# A minibinder against the strands of a Bradyrhizobium DUF4440 protein

A tryptophan, flanked by a glutamate and an isoleucine on the same strand, marked one side of the site on the target, a DUF4440 domain-containing protein from Bradyrhizobium. From there, a largely nonpolar surface ran across several strands to a proline-rich tail.

Target sequence: MKRSVLLALCIPFVFSAPASADDMKQEITKIASVYMDCFSKQDPACIAALYTKDGFIVNPAGKHVITEYYGGAFKAGLTKLEATVDEVWEIDNDTPGAMGKFRVTGKNDKGEPMDTAGVWTAVYVKQDGKWKARMLTAAPLPPKKD

Starting binder sequence: MSESLRNFLRRMYEIIESYYAEYVPPDPDERRQAEEILEEVLSSDDDDPDAPEEKLFLRITKVLRRP

The two are predicted to dock like this:
């Protein structure tokens, strides 16, 4: 009873090692999904919870506190964020980076559509067993110029 | 800084530059300035390694994000 069964049971441990890279990408993708859901609720604190306490977002205008940045965005009339996770990198041990595209839409106070696209990058750290964004850069596409 | 961080910064530069260039291609002076910024950030011995992504982003978008 001991001989043949033991050899077959050793194989499952392989799943632990390769899962770290796939787990990182899966976790970053999950963070992006929650981020988009928080945005749809227009809930800046929901978004801020995805960041470290000292986490921040950078756009061409500078560095911003998360709740202030998204509070302003929702007040301006933005209502929907679409984002893709295109690349996930291991910058250092336990320090992922990620990159992708985004599109934000809404309507201003005059009912005119707002529609902005760009690329984002982010760096994460692990806090209390969870990945949190330490910083995110958002590079909105400039107006088209002939 | 680590080579992994350098590679991430190079890729960050490539993504941002390519995205802006698709809409408004940089002229040769703008391209040269942006490349110089990348090389300066990559060569920096700053004591704040958490800052190079922020510095790179803010500096290159001033050059590349033009109406």

The 67-residue minibinder faced this surface with its first and third helices and its terminal loops. All structures and binding outcomes described here were predicted by computation, and none came from an assay. Each trial altered the working design, meaning the best one up to that point. Residues belong to the binder unless marked as the target's.

## Trial 1: D50A/E54A

In helix 3, D50 had no steady contact, while E54 lay against target F56 and M135. With both changed to alanine, the variant was expected to be a stronger binder and became the working design. A50 settled against target R134 and M135, and A54 only grazed the surface. Removing carboxylates beside nonpolar side chains may have helped, though neither change was tested alone.

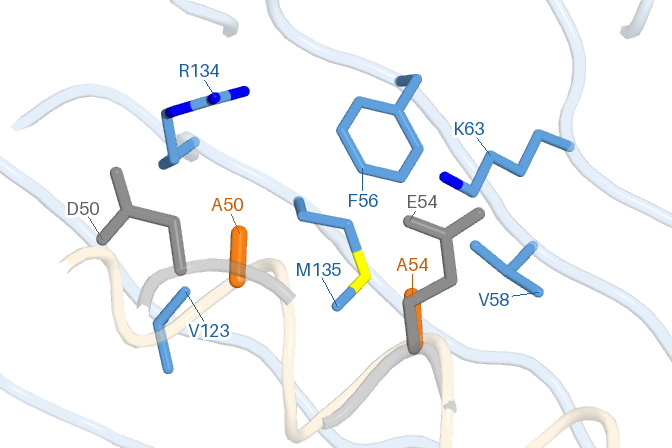
D50A/E54A near target F56, R134 and M135, with old side chains gray, new ones orange and target residues blue. The close-ups each come from a single predicted structure, whose polar contacts are dashed; only those that persist from model to model count as bonds in the text.

## Trial 2: R11Q/Y19N/F57Y/R65A

In helix 1, R11 formed a salt bridge with target E87, and Y19 covered target G118, V119 and L141. F57 in helix 3 spanned target V58–P60 and T137–A139, while R65 in the final loop hydrogen-bonded to the backbone of target P140. A much weaker binder was expected, and the changes were dropped. No reliable pose emerged, so the loss could not be traced to particular contacts.

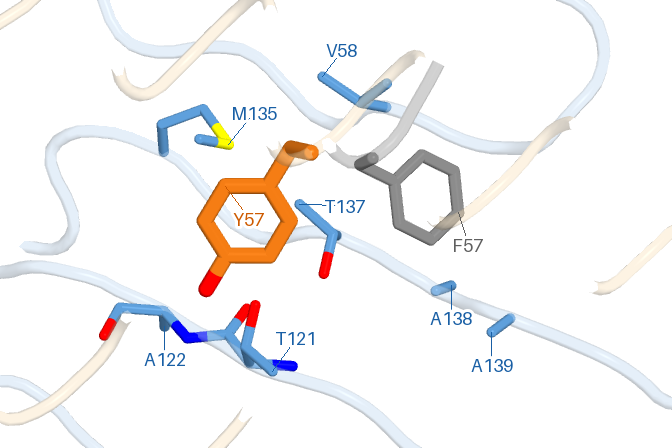
F57Y laid onto the earlier design's pose, near target V58, T137 and A138.

## Trial 3: A50D/A54I/R65E/P67F

A50 touched target R134 and M135, R65 touched target P60 and P142, and A54 and the terminal P67 made only light contact. This combination was set aside because it was expected to be a far weaker binder. D50 gained a salt bridge with target R134 and F67 reached target P142, but E65 lost the bond to target P140. Glutamate cannot donate a hydrogen bond to a backbone carbonyl, which may explain part of the loss.

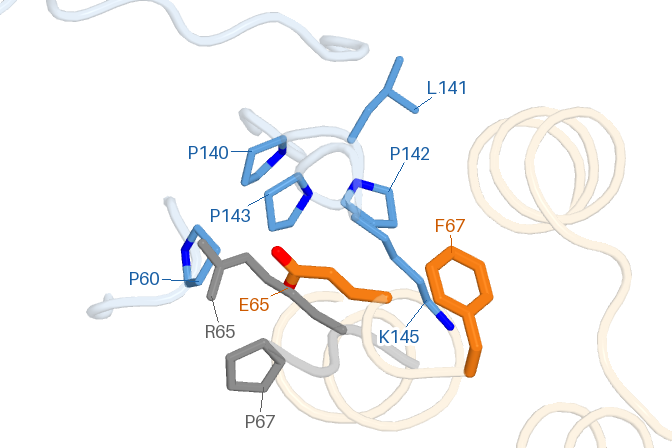
R65E/P67F beside target P60, P140 and P142.

## Trial 4: Y23R/F57V

Y23 in helix 1 lay along target L141–K144, hydrogen-bonding to the backbone, and F57 bridged two target strands. The pair was expected to make a much weaker binder and was discarded. R23 kept part of the contact with the tail, whereas V57 reached only target T121 and T137, and helix 1 contacts shifted. Valine was probably too small to replace the ring, although Y23R may have contributed.

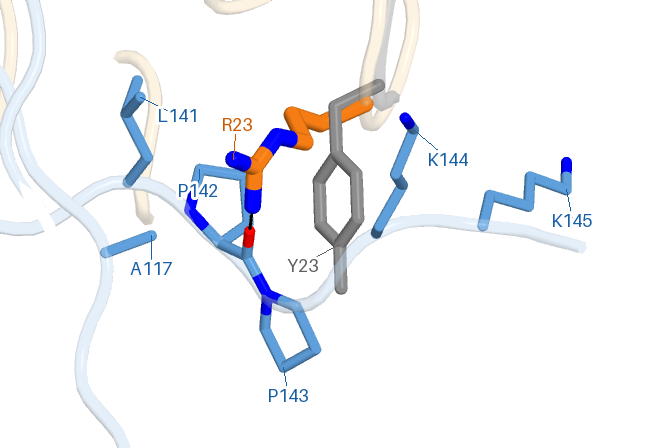
Y23R near target L141–K145, with the old binder laid onto the new pose.

## Trial 5: L5I/M12W

In helix 1, L5 rested on target I91 and M12 on target T121. The variant, expected to be a far weaker binder, was not kept. It could not be placed with confidence. Tryptophan might have crowded a space that flexible methionine fitted, but no contacts were available to support this.

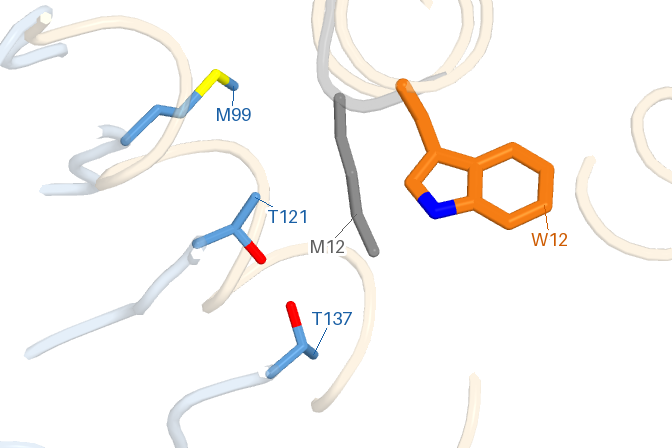
M12W laid onto the earlier design's pose, beside target M99, T121 and T137.

## Trial 6: A54V/R66K

A54 skimmed target F56, V58, K63 and M135, and R66 in the final loop brushed target P142. A stronger binder was expected, and both changes were carried forward. V54 made firmer contact with target F56 and K63, K66 remained peripheral, and S4 gained hydrogen bonds to target D92. Valine plausibly filled space that alanine had left open, though its effect was not isolated.

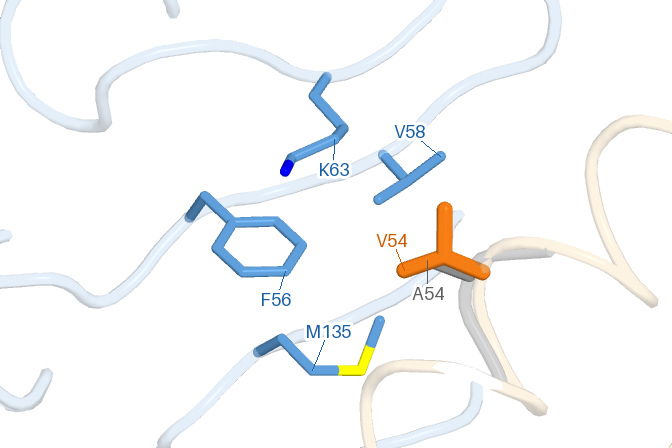
A54V among target F56, V58, K63 and M135.

## Trial 7: T61L/R65W

T61 in helix 3 lightly touched target P60, which R65 also contacted while bonding to target P140. The result was expected to be a weaker binder, leaving the working design unchanged. L61 pressed on target P60, and W65 covered target P60, P142 and P143. The added packing apparently did not offset the hydrogen bonds lost at target P140 and D92.

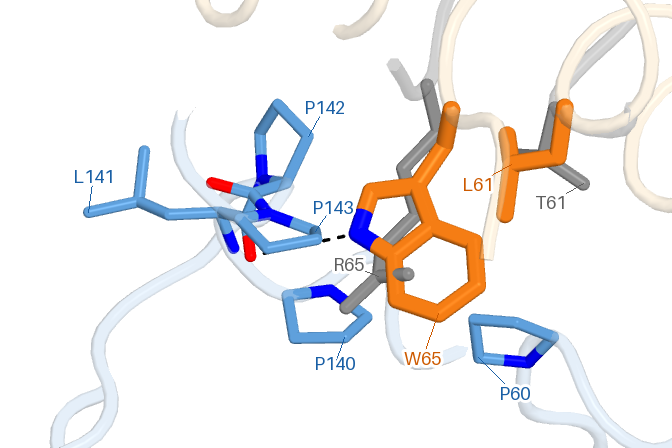
T61L/R65W near target P60, P140, P142 and P143.

## Trial 8: F57V/R65W

F57 spanned the strands carrying target V58 and T137, and R65 lay against target P60 and P142. These changes gave what was expected to be a much weaker binder, and neither was retained. W65 bonded to the backbone of target P140 this time, but V57 touched only target T137. Since trial 7 shared R65W and suffered less, the missing phenyl ring was the likelier cause of the larger drop.

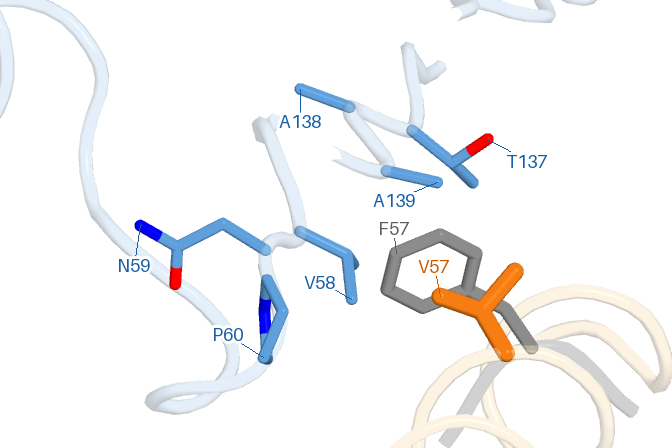
F57V beside target V58–P60 and T137–A139.

## Trial 9: N7A/S18D/Y19F/E53T

In helix 1, N7 grazed target W89, S18 had no steady partner, and Y19 covered target G118, V119 and L141. E53 in helix 3 hydrogen-bonded to target T121 and touched target M135 and T137. Expected to be a stronger binder, this variant became the working design. A7 rested on target W89, F19 kept the tyrosine's contacts, T53 retained only target M135, and D18 stayed free. F8 and P49 also gained packing. Smaller or less polar side chains may have let the helices sit closer, but the credit could not be divided.

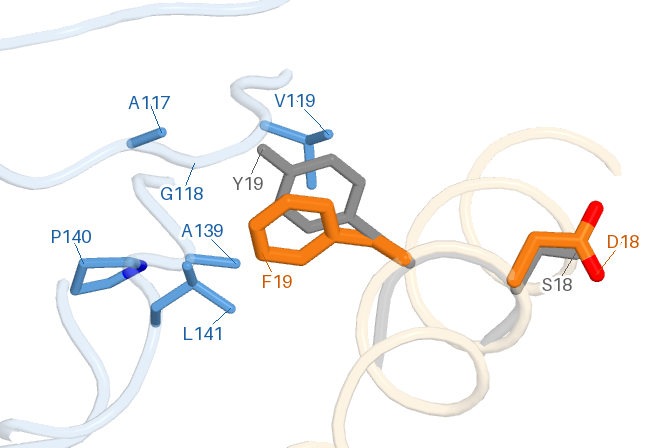
S18D/Y19F with target G118, V119 and L141.

## Trial 10: S4H/R65F

S4 in helix 1 hydrogen-bonded to target D92, and R65 to the backbone of target P140 and L141. The variant was expected to be a comparable binder and was not adopted. H4 bonded to the backbone of target E90 and touched target I91, while F65 lay against target P60, P140 and P142. The new contacts may have balanced the lost bonds, suggesting that R65 was not indispensable.

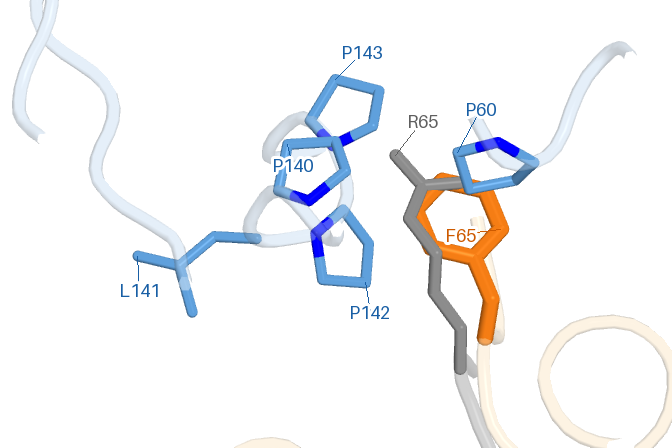
R65F among target P60, P140 and P142.

## Trial 11: F8T/Y20L/Y23D/R65G

F8 in helix 1 sat among target W89, I91, G97, M99, T121 and V123. Y20, further along that helix, joined Y23 and R65 in holding target A139–P142. A far weaker binder was expected, so the working design stood. No dependable pose was found, although removing three aromatic rings presumably sacrificed much of the packing.

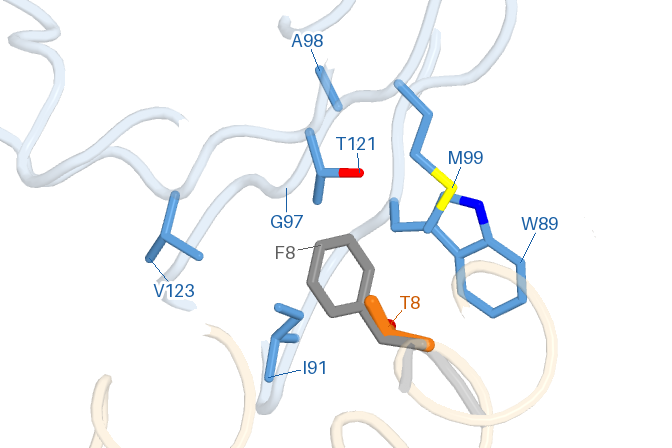
F8T laid onto the earlier design's pose, among target W89, I91, M99 and V123.

## Trial 12: R11H/L58F

R11 paired with target E87 and lay along target W89 and M99, while L58 in helix 3 touched target V58. The changes were rejected, as the variant was expected to be a much weaker binder. F58 added contact with target G62, but H11 kept only target M99. Shorter and mostly uncharged, histidine probably could not replace arginine's reach or salt bridge.

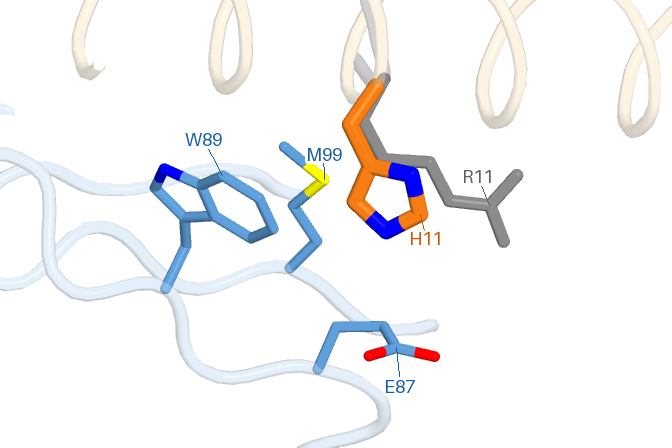
R11H beside target E87, W89 and M99.

## Trial 13: F8I/F57L

F8 occupied the patch around target W89 and M99, and F57 the patch around target V58 and A138. The aliphatic version was expected to be a far weaker binder and went no further. I8 reached only target I91, and L57 only target V58 and T137. Nonpolar character alone seemed insufficient at one or both positions, where flat rings had covered more surface.

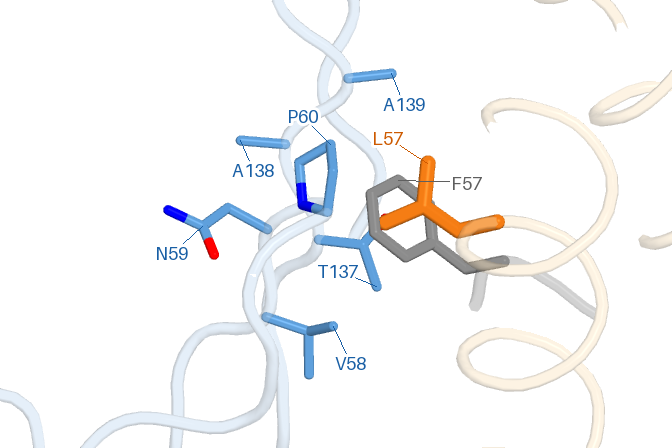
F57L near target V58, P60, T137 and A139.

## Trial 14: R11N/Y23E

R11 held its salt bridge to target E87, and Y23 lay on target L141 and P142. This pair was expected to yield a weaker binder and was left behind. N11 touched only target W89, and E23 only target L141. As in trial 12, losing the salt bridge was a plausible cost, here combined with reduced coverage of the tail.

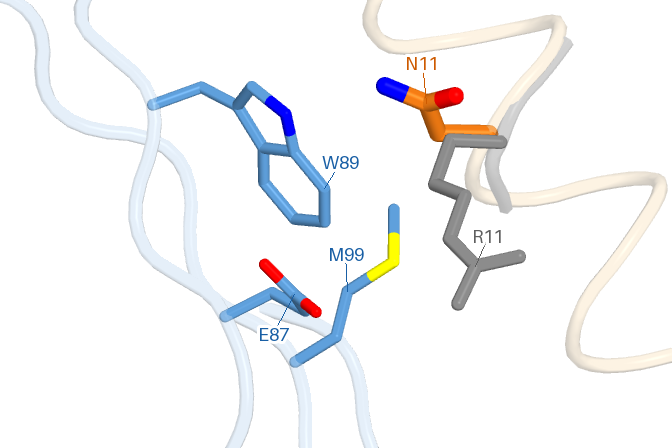
R11N next to target E87, W89 and M99.

## Trial 15: S2W/Y20L/K66Y/P67A

S2 in the opening loop bonded to target D92, Y20 touched target A139 and bonded to the backbone of target P140, and K66 and P67 brushed the tail. The expectation was a much weaker binder, and nothing was carried forward. W2 lay on target I91 and D92, Y66 grazed target P60, and L20 and A67 had no steady contact. Losing the tyrosine's reach and hydrogen bond probably contributed.

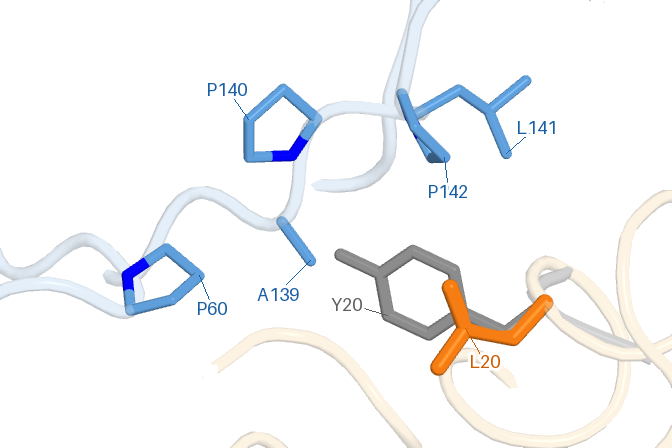
Y20L near target A139, P140 and L141.

## Trial 16: F8Y/Y20L/A50M/F57Y

F8 and F57 covered their patches on the strands, Y20 held target A139 and P140, and A50 by now only skimmed target R134 and M135. The variant was expected to be a weaker binder and was not taken up. Y8 and Y57 kept nearly all the ring contacts and bonded to the backbone of target A122 and A138, respectively. M50 reached target V123, R134 and M135, but L20 scarcely met target P140. Either the loss of Y20 or the cost of burying hydroxyls may have outweighed the gains.

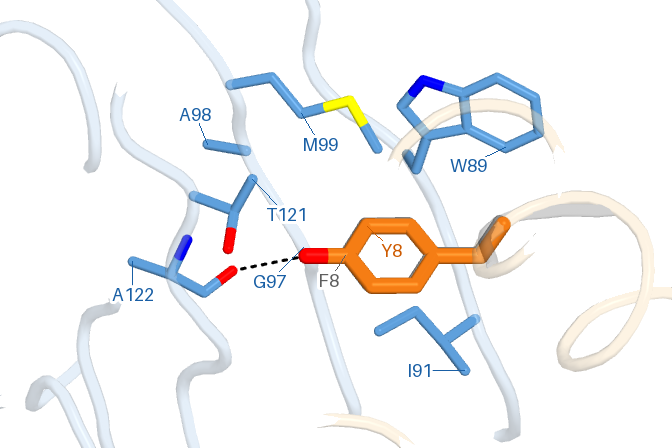
F8Y among target W89, I91, M99 and A122.

## The resulting design: N7A/S18D/Y19F/D50A/E53T/E54V/R66K

The best design overall combined the changes from trials 1, 6 and 9. It was expected to be a far stronger binder than the start, and its interface was predicted with confidence.

Final binder sequence: MSESLRAFLRRMYEIIEDFYAEYVPPDPDERRQAEEILEEVLSSDDDDPAAPTVKLFLRITKVLRKP

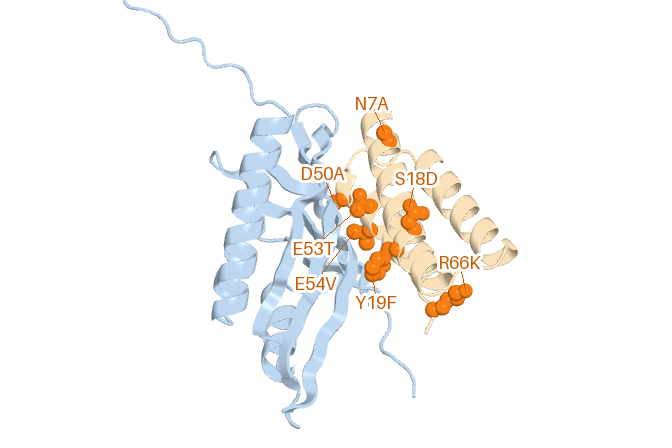
The final complex, with the target pale blue, the binder pale orange and side chains that differ from the start as orange spheres.

## What the predictions favored

Because changes always came in groups, preferences at single positions remained inferences. The predictions favored two phenylalanine anchors: F8 among target W89, I91 and M99, and F57 between target V58–P60 and T137–A139. Around them, they favored the long, positive R11 beside target E87, and aromatic rings at binder positions 19, 20 and 23 near the proline-rich tail, with Y20 bonding to its backbone. Position 65 suited arginine, although phenylalanine was tolerated alongside S4H. Compact, uncharged side chains did best at positions 7, 50, 53 and 54.

The predictions disfavored designs that replaced either anchor with an aliphatic side chain, shortened R11, removed the rings at 20 or 23, or put tryptophan at 12 or 65. New contacts elsewhere did not rescue any of those designs.